# Minibinder substitutions against a bacterial PB1 domain-containing protein

The target is a PB1 domain-containing protein from bacteria.

Target sequence: MSSTRIRIGLSRVCFVRDDWTADFDREAIVAAVDSLRPEYASLGISFELVDEDRTVRVASYSDLLNAVRLSSSKAGLGSPCLGHIIGASAHCDIVEDLKKGIGRLAFAPETIAPDSEFRKVCHNCGCGC

Starting binder: MSVAERLIRRFLEDWFLEMARSPRFRRRDMELMRRFLERVSERYPDLRDVVREIWEEIERAFQ

Here is the predicted structure of the unmutated complex.
Amino acid sequence: MSSTRIRIGLSRVCFVRDDWTADFDREAIVAAVDSLRPEYASLGISFELVDEDRTVRVASYSDLLNAVRLSSSKAGLGSPCLGHIIGASAHCDIVEDLKKGIGRLAFAPETIAPDSEFRKVCHNCGCGC
Amino acid sequence: MSVAERLIRRFLEDWFLEMARSPRFRRRDMELMRRFLERVSERYPDLRDVVREIWEEIERAFQ
């Protein structure tokens, strides 16, 4: 039986503006991933949540998306940040966006633009951090 | 409806269209999306109407 492992890498975040912050609650992220495990496991898809040894400086929501990286054992996309995978965020809700990114990586990885270098830093889209 | 069909339907309805409307969406992305939607329609006949509706919305958004 072929199986797929989706790795979810979480960086530490450092909010660098006094006048802006956002929710980046690790417990909420873990709970969201755990809520998806049963349905995805029935499809042969498992999740591995990993704390990465890096810190992302965050001045905007697009920077926050760079703190989350996803990879799939089945797709040859490396480990793009969540912003690259989702393209845009409707509500700037990291848990909602994580679920969307997981869905795209699981079901439509061929629709994710494979930048062989992961395009150079994009300050406002979250892609290529 | 199978678990796969429910998850894919939710993905399509909740996010796929929003992603296709992104300002970073390129013509190459449109072809990849079409191929994906065709594959979904072939493998999951119960999703054919949903796929058709989504593709029509994508085409309207990019004309």

All structures and changes in binding described here come from prediction, not from measurement.

## The end of helix 1 and the face of helix 2

The first mutant changes E to L at position 18 and M to Q at position 19, both in binder helix 1, and computed binding stays about level. L18 still rests against target A90, but gives up the glutamate's salt bridge with target K100 and its hydrogen bond to the A90 backbone. Position 19 trades packing on target R104 for a hydrogen bond to the backbone of target I86, which binder W15 now also bonds to. These gains and losses may offset each other. The starting binder remains the parent, the best design so far and the basis for the next mutant.

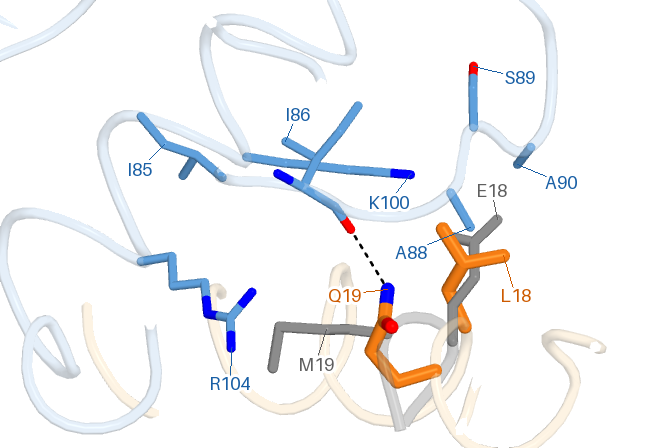
E to L at position 18 and M to Q at position 19, with old side chains gray, new ones orange, and target residues including I86, A90, K100 and R104 blue. Here and below, any dashes link polar atoms that lie close in one sampled model; some don't hold up in repeat predictions, and the text doesn't count them.

In helix 2, D to Y at position 29 with F to N at position 36 is expected to reduce affinity greatly. The parent's F36 lies against target F107, A108, E110 and T111, while its D29 has no stable partner. The mutant cannot be placed reliably on the target, so its contacts are unknown. A small polar asparagine would plausibly cover this patch poorly, but the substitution at 29 could also be responsible.

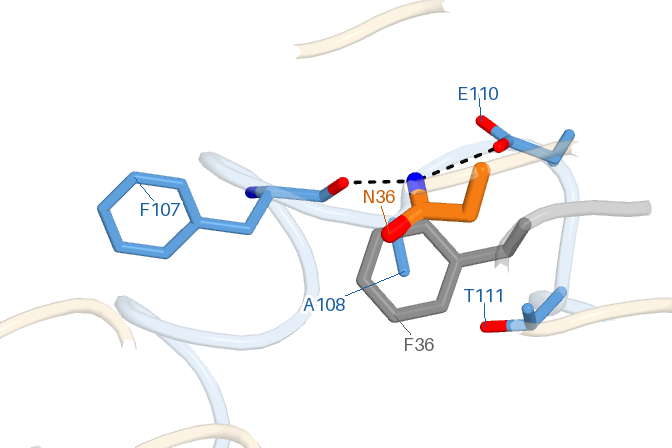
F to N at position 36, beside target F107, A108, E110 and T111.

Combining R to D at position 10 with E to D at position 18 leaves the design about as likely to bind, by the model. Position 10 loses its salt bridge with target E39. The shorter D18 keeps the bridge to target K100, but lets go of target A90 and sits near the like charge of target E96. The bridge to E39 therefore seems dispensable, at least in this combination. The parent is unchanged.

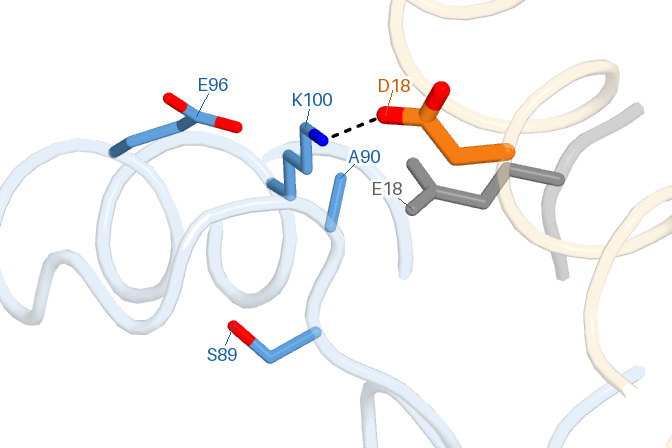
E to D at position 18, with target S89, A90, E96 and K100.

With L to R at position 32 and F to W at position 36, computed binding goes up. R32 preserves the leucine's contact with target T111, reaches target A113 and forms a salt bridge with target E117. W36 covers the same patch as the phenylalanine and adds a hydrogen bond to the backbone of target F107. Elsewhere, binder V3 meets target L43, and binder E18 loses its hydrogen bond to target A90.

Both substitutions add a polar interaction while preserving packing: arginine carries a charge at the end of a long chain, and tryptophan has a ring NH that phenylalanine lacks. Either or both may account for the gain. This mutant becomes the parent.

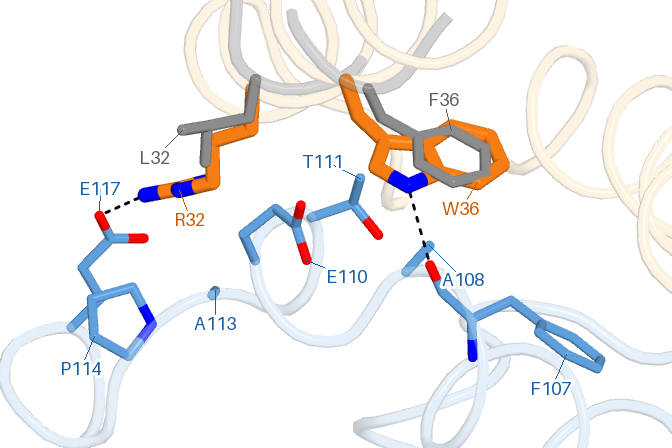
L to R at position 32 and F to W at position 36, with target residues including F107, T111, A113 and E117.

On its own, E to Q at position 18 makes no appreciable difference by the score. The parent's glutamate touches target A90 and pairs with target K100, but also lies near the acidic target E96. Glutamine simply hydrogen bonds to K100. Removing the charge takes away a repulsion along with an attraction, which may explain the tie. E18 stays in the parent.

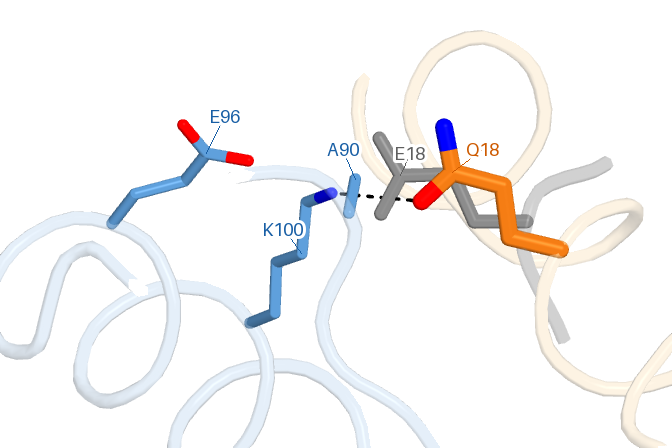
E to Q at position 18, near target A90, E96 and K100.

The mutant carrying E to V at position 18 and R to N at position 32 is less likely to bind, by the model. V18 settles against the target loop at A88, S89 and A90 without the salt bridge to target K100, although binder D14 gains a backbone hydrogen bond with that lysine. N32 only grazes target T111 and loses target A113 and E117. Since position 18 has already tolerated uncharged residues, the loss of arginine is the likelier cause.

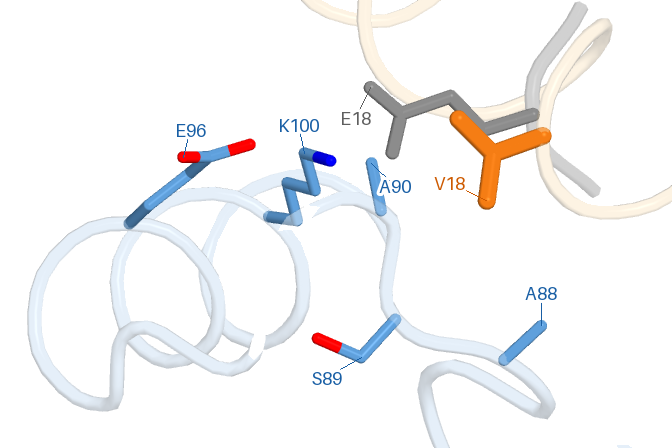
E to V at position 18, alongside target A88, S89, A90, E96 and K100.

R to G at position 32, made alone, is inferior by the score. Glycine has no side chain to reach target A113 or E117 and hardly meets target T111. Binder V3 also slips off target L43. This isolates a contribution from R32, probably through its reach and charge, though glycine may also loosen the helix. The parent keeps R32.

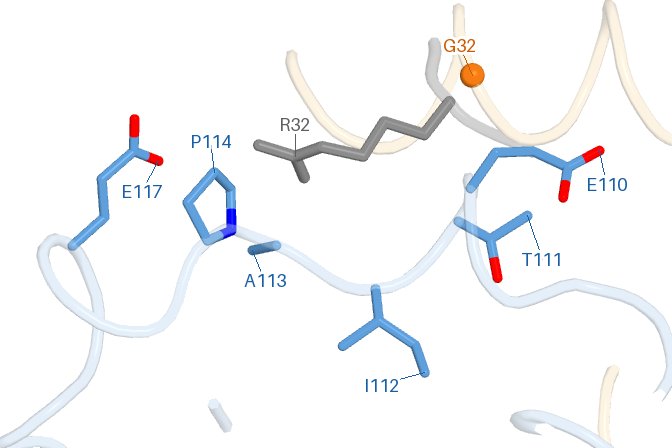
R to G at position 32, with target residues E110 through P114 and E117.

## Helix 1 and the loop that follows

Changing L to M at position 7 is expected to enhance affinity. In the parent, the leucine lies against target E39, L43 and F107. Methionine keeps those neighbors and also reaches target Y40, a contact that leucine makes in the starting binder but not in the parent. Its longer, unbranched side chain may adapt better to this largely hydrophobic site. M7 is carried forward.

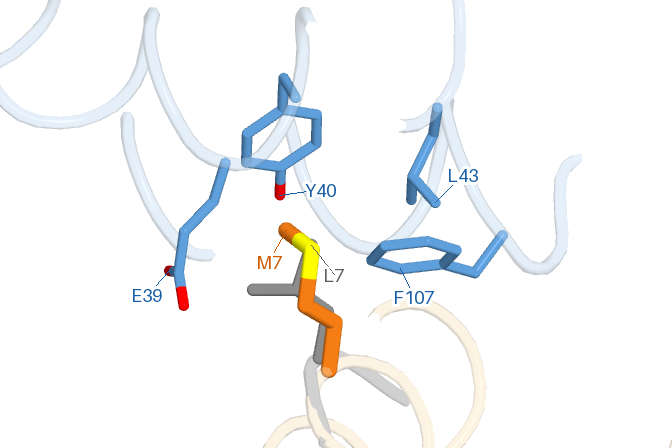
L to M at position 7, among target E39, Y40, L43 and F107.

A mutant with E to D at position 18 and R to T at position 24 is superior by the score. D18 holds the salt bridge with target K100 and here avoids target E96, while giving up the packing on K100 and the contacts with target A90 that E18 has in this parent. In the binder loop, R24 only brushes target R119 and K120, and T24 is similarly peripheral to target K120 and V121.

Taking a positive charge away from those basic residues may help, as may easing the repulsion from E96. Neither substitution is tested alone, and the earlier mutant containing D18 merely ties, so the credit cannot be assigned. Both enter the parent.

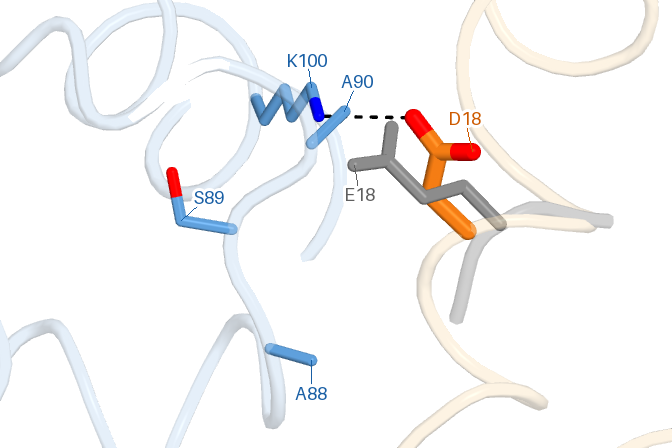
E to D at position 18, with target A88, S89, A90 and K100.

When M to I at position 19 is paired with S to D at position 22, computed binding goes down. Isoleucine touches target K100 and R104 just as methionine does. D22 stays against target G87 and adds a hydrogen bond to the backbone of target A88, while binder R39 gains packing against target E110. These contacts do not explain the decline, and neither substitution is kept.

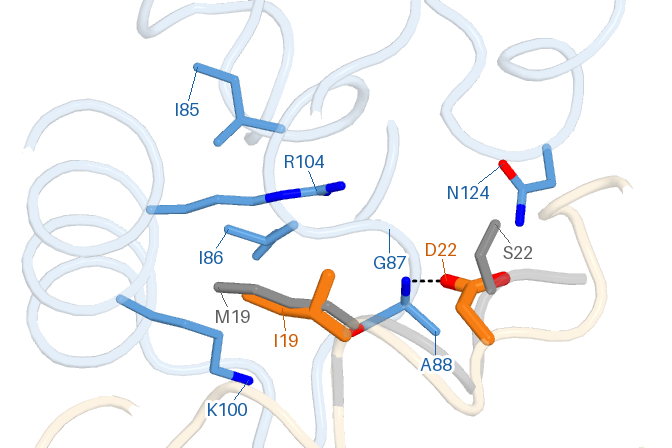
M to I at position 19 and S to D at position 22, with target residues including G87, A88, K100 and R104.

Together, I to V at position 8 and R to L at position 10 make the design far less likely to bind, by the model. V8 still meets target F107, but with a smaller side chain, and L10 cannot replace the salt bridge to target E39. Binder W15 loses target K99, while binder S22 gains a hydrogen bond to the backbone of target G87. The earlier tolerance of aspartate at 10 casts some suspicion on V8, although that result comes from a different parent and does not clear leucine. The pair is dropped.

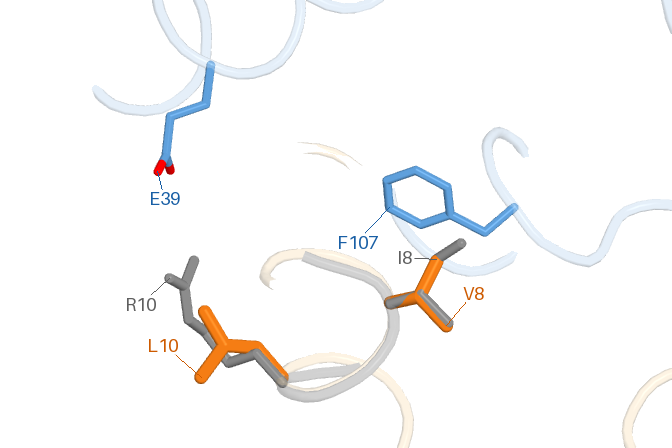
I to V at position 8 and R to L at position 10, beside target E39 and F107.

## Around target F107 and the flanking loops

Substituting M to E at position 7 and R to S at position 32 is expected to reduce affinity sharply. In the parent, M7 fits among target E39, Y40, L43 and F107, and R32 engages target T111 and E117. No dependable bound arrangement emerges for the mutant. Glutamate would bring a negative charge into a hydrophobic site next to E39, and serine cannot form the bridge to E117, so both substitutions plausibly contribute. The parent stands.

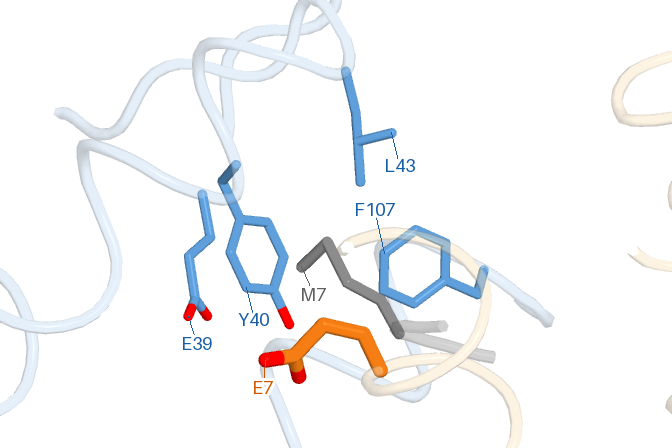
M to E at position 7, with target E39, Y40, L43 and F107.

The single substitution D to E at position 29 is far inferior by the score. D29 sits near the like charge of target E117, whereas E29 has no lasting contact with the target. Binder F11 picks up target F107, and binder M19 loses target K100. These small shifts do not account for so large a drop, especially as an apparent repulsion disappears. D29 is retained.

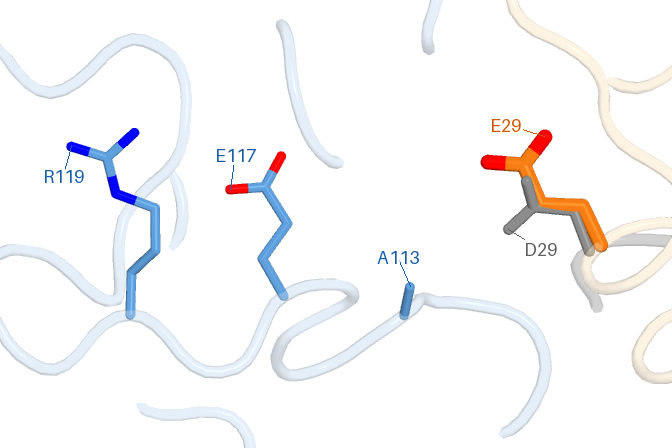
D to E at position 29, shown with target A113, E117 and R119.

With only S to D at position 22, the mutant is less likely to bind, by the model. Serine rests against target G87, while aspartate here makes just glancing contact with target G87 and A88. D22 could thus account for the earlier decline alongside I19. Because that mutant keeps the G87 contact, lost packing is not a full explanation, and the cost may lie in placing a charge against this uncharged stretch of loop. The parent keeps serine.

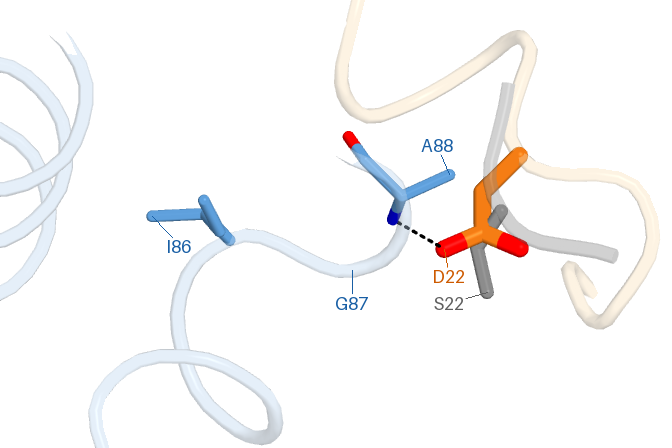
S to D at position 22, next to target I86, G87 and A88.

For I to F at position 8, computed binding goes down steeply. The new ring contacts target F107, as isoleucine does, but the binder shifts on the target. Although binder F11 gains F107, binder V3 loses target L43, binder M19 loses target K100, and the salt bridge from binder R28 to target E117 breaks. The larger side chain appears to fit only at the expense of contacts across the interface, and I8 stays.

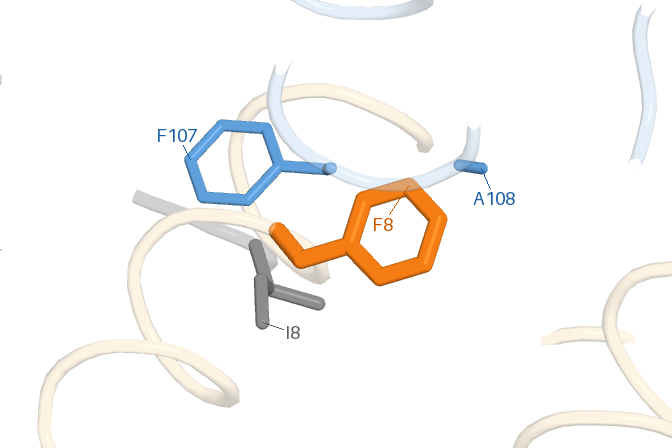
I to F at position 8, with target F107 and A108.

Pairing S to D at position 22 with E to A at position 53 gives a mutant that is much inferior by the score. D22 exchanges serine's packing on target G87 for a hydrogen bond to the backbone of target A88. Position 53, in helix 3, has no consistent target contact before or after. Binder F11 gains target F107 and binder F25 gains target I85 and I86, but the salt bridges from binder D18 to target K100 and from binder R28 to target E117 are lost. The drop exceeds that for D22 alone, suggesting an indirect effect of A53. Neither is adopted.

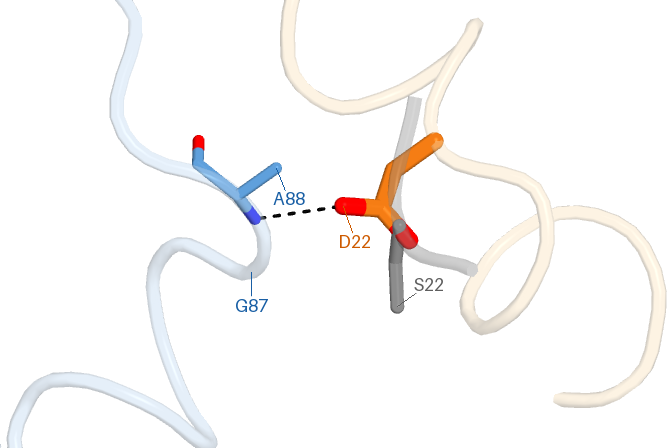
S to D at position 22, beside target G87 and A88.

## The whole interface

The best design carries L to M at position 7, E to D at 18, R to T at 24, L to R at 32 and F to W at 36. By the model, it is far more likely to bind than the starting binder, and its interface is predicted with confidence.

Final binder: MSVAERMIRRFLEDWFLDMARSPTFRRRDMERMRRWLERVSERYPDLRDVVREIWEEIERAFQ

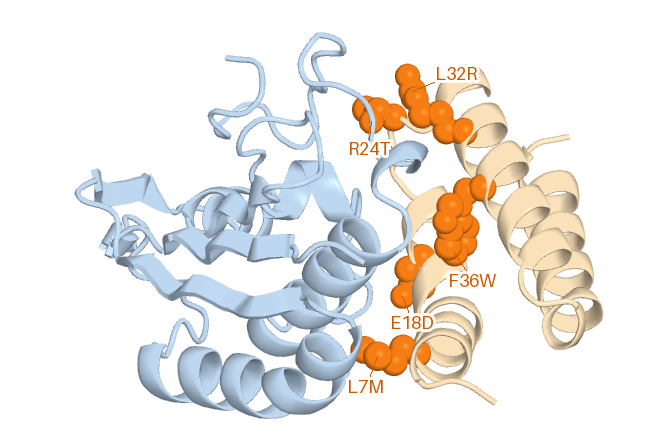
The final complex, with the target pale blue, the binder pale orange, and side chains that differ from the start as orange spheres.

The predictions favor a closely fitted hydrophobic face on binder helix 1. V3 and A4 meet target L43, a flexible M7 lies among target Y40, L43 and F107, and I8 also meets F107. Binder F11, W15 and M19 continue along the target helix from K99 to R104, although F11 and W15 are never varied. Position 18 is comparatively tolerant, with aspartate pairing with target K100 in the best design.

On helix 2, the favored side chains combine packing with a polar interaction: tryptophan at 36 against target F107, A108, E110 and T111, and arginine at 32 reaching from T111 to target E117. Binder R28 and R39 add salt bridges to target E117 and E110, respectively. In the binder loop, the preferred design has small neutral residues at 22 and 24.

The predictions argue against phenylalanine at 8, aspartate at 22, glutamate at 29 and short side chains at 32. An acid at 7, a small polar residue at 36 and valine at 8 are also suspect, though each is seen only in a double mutant. Even conservative substitutions, and those away from the contact surface, deserve checking against the whole modelled interface.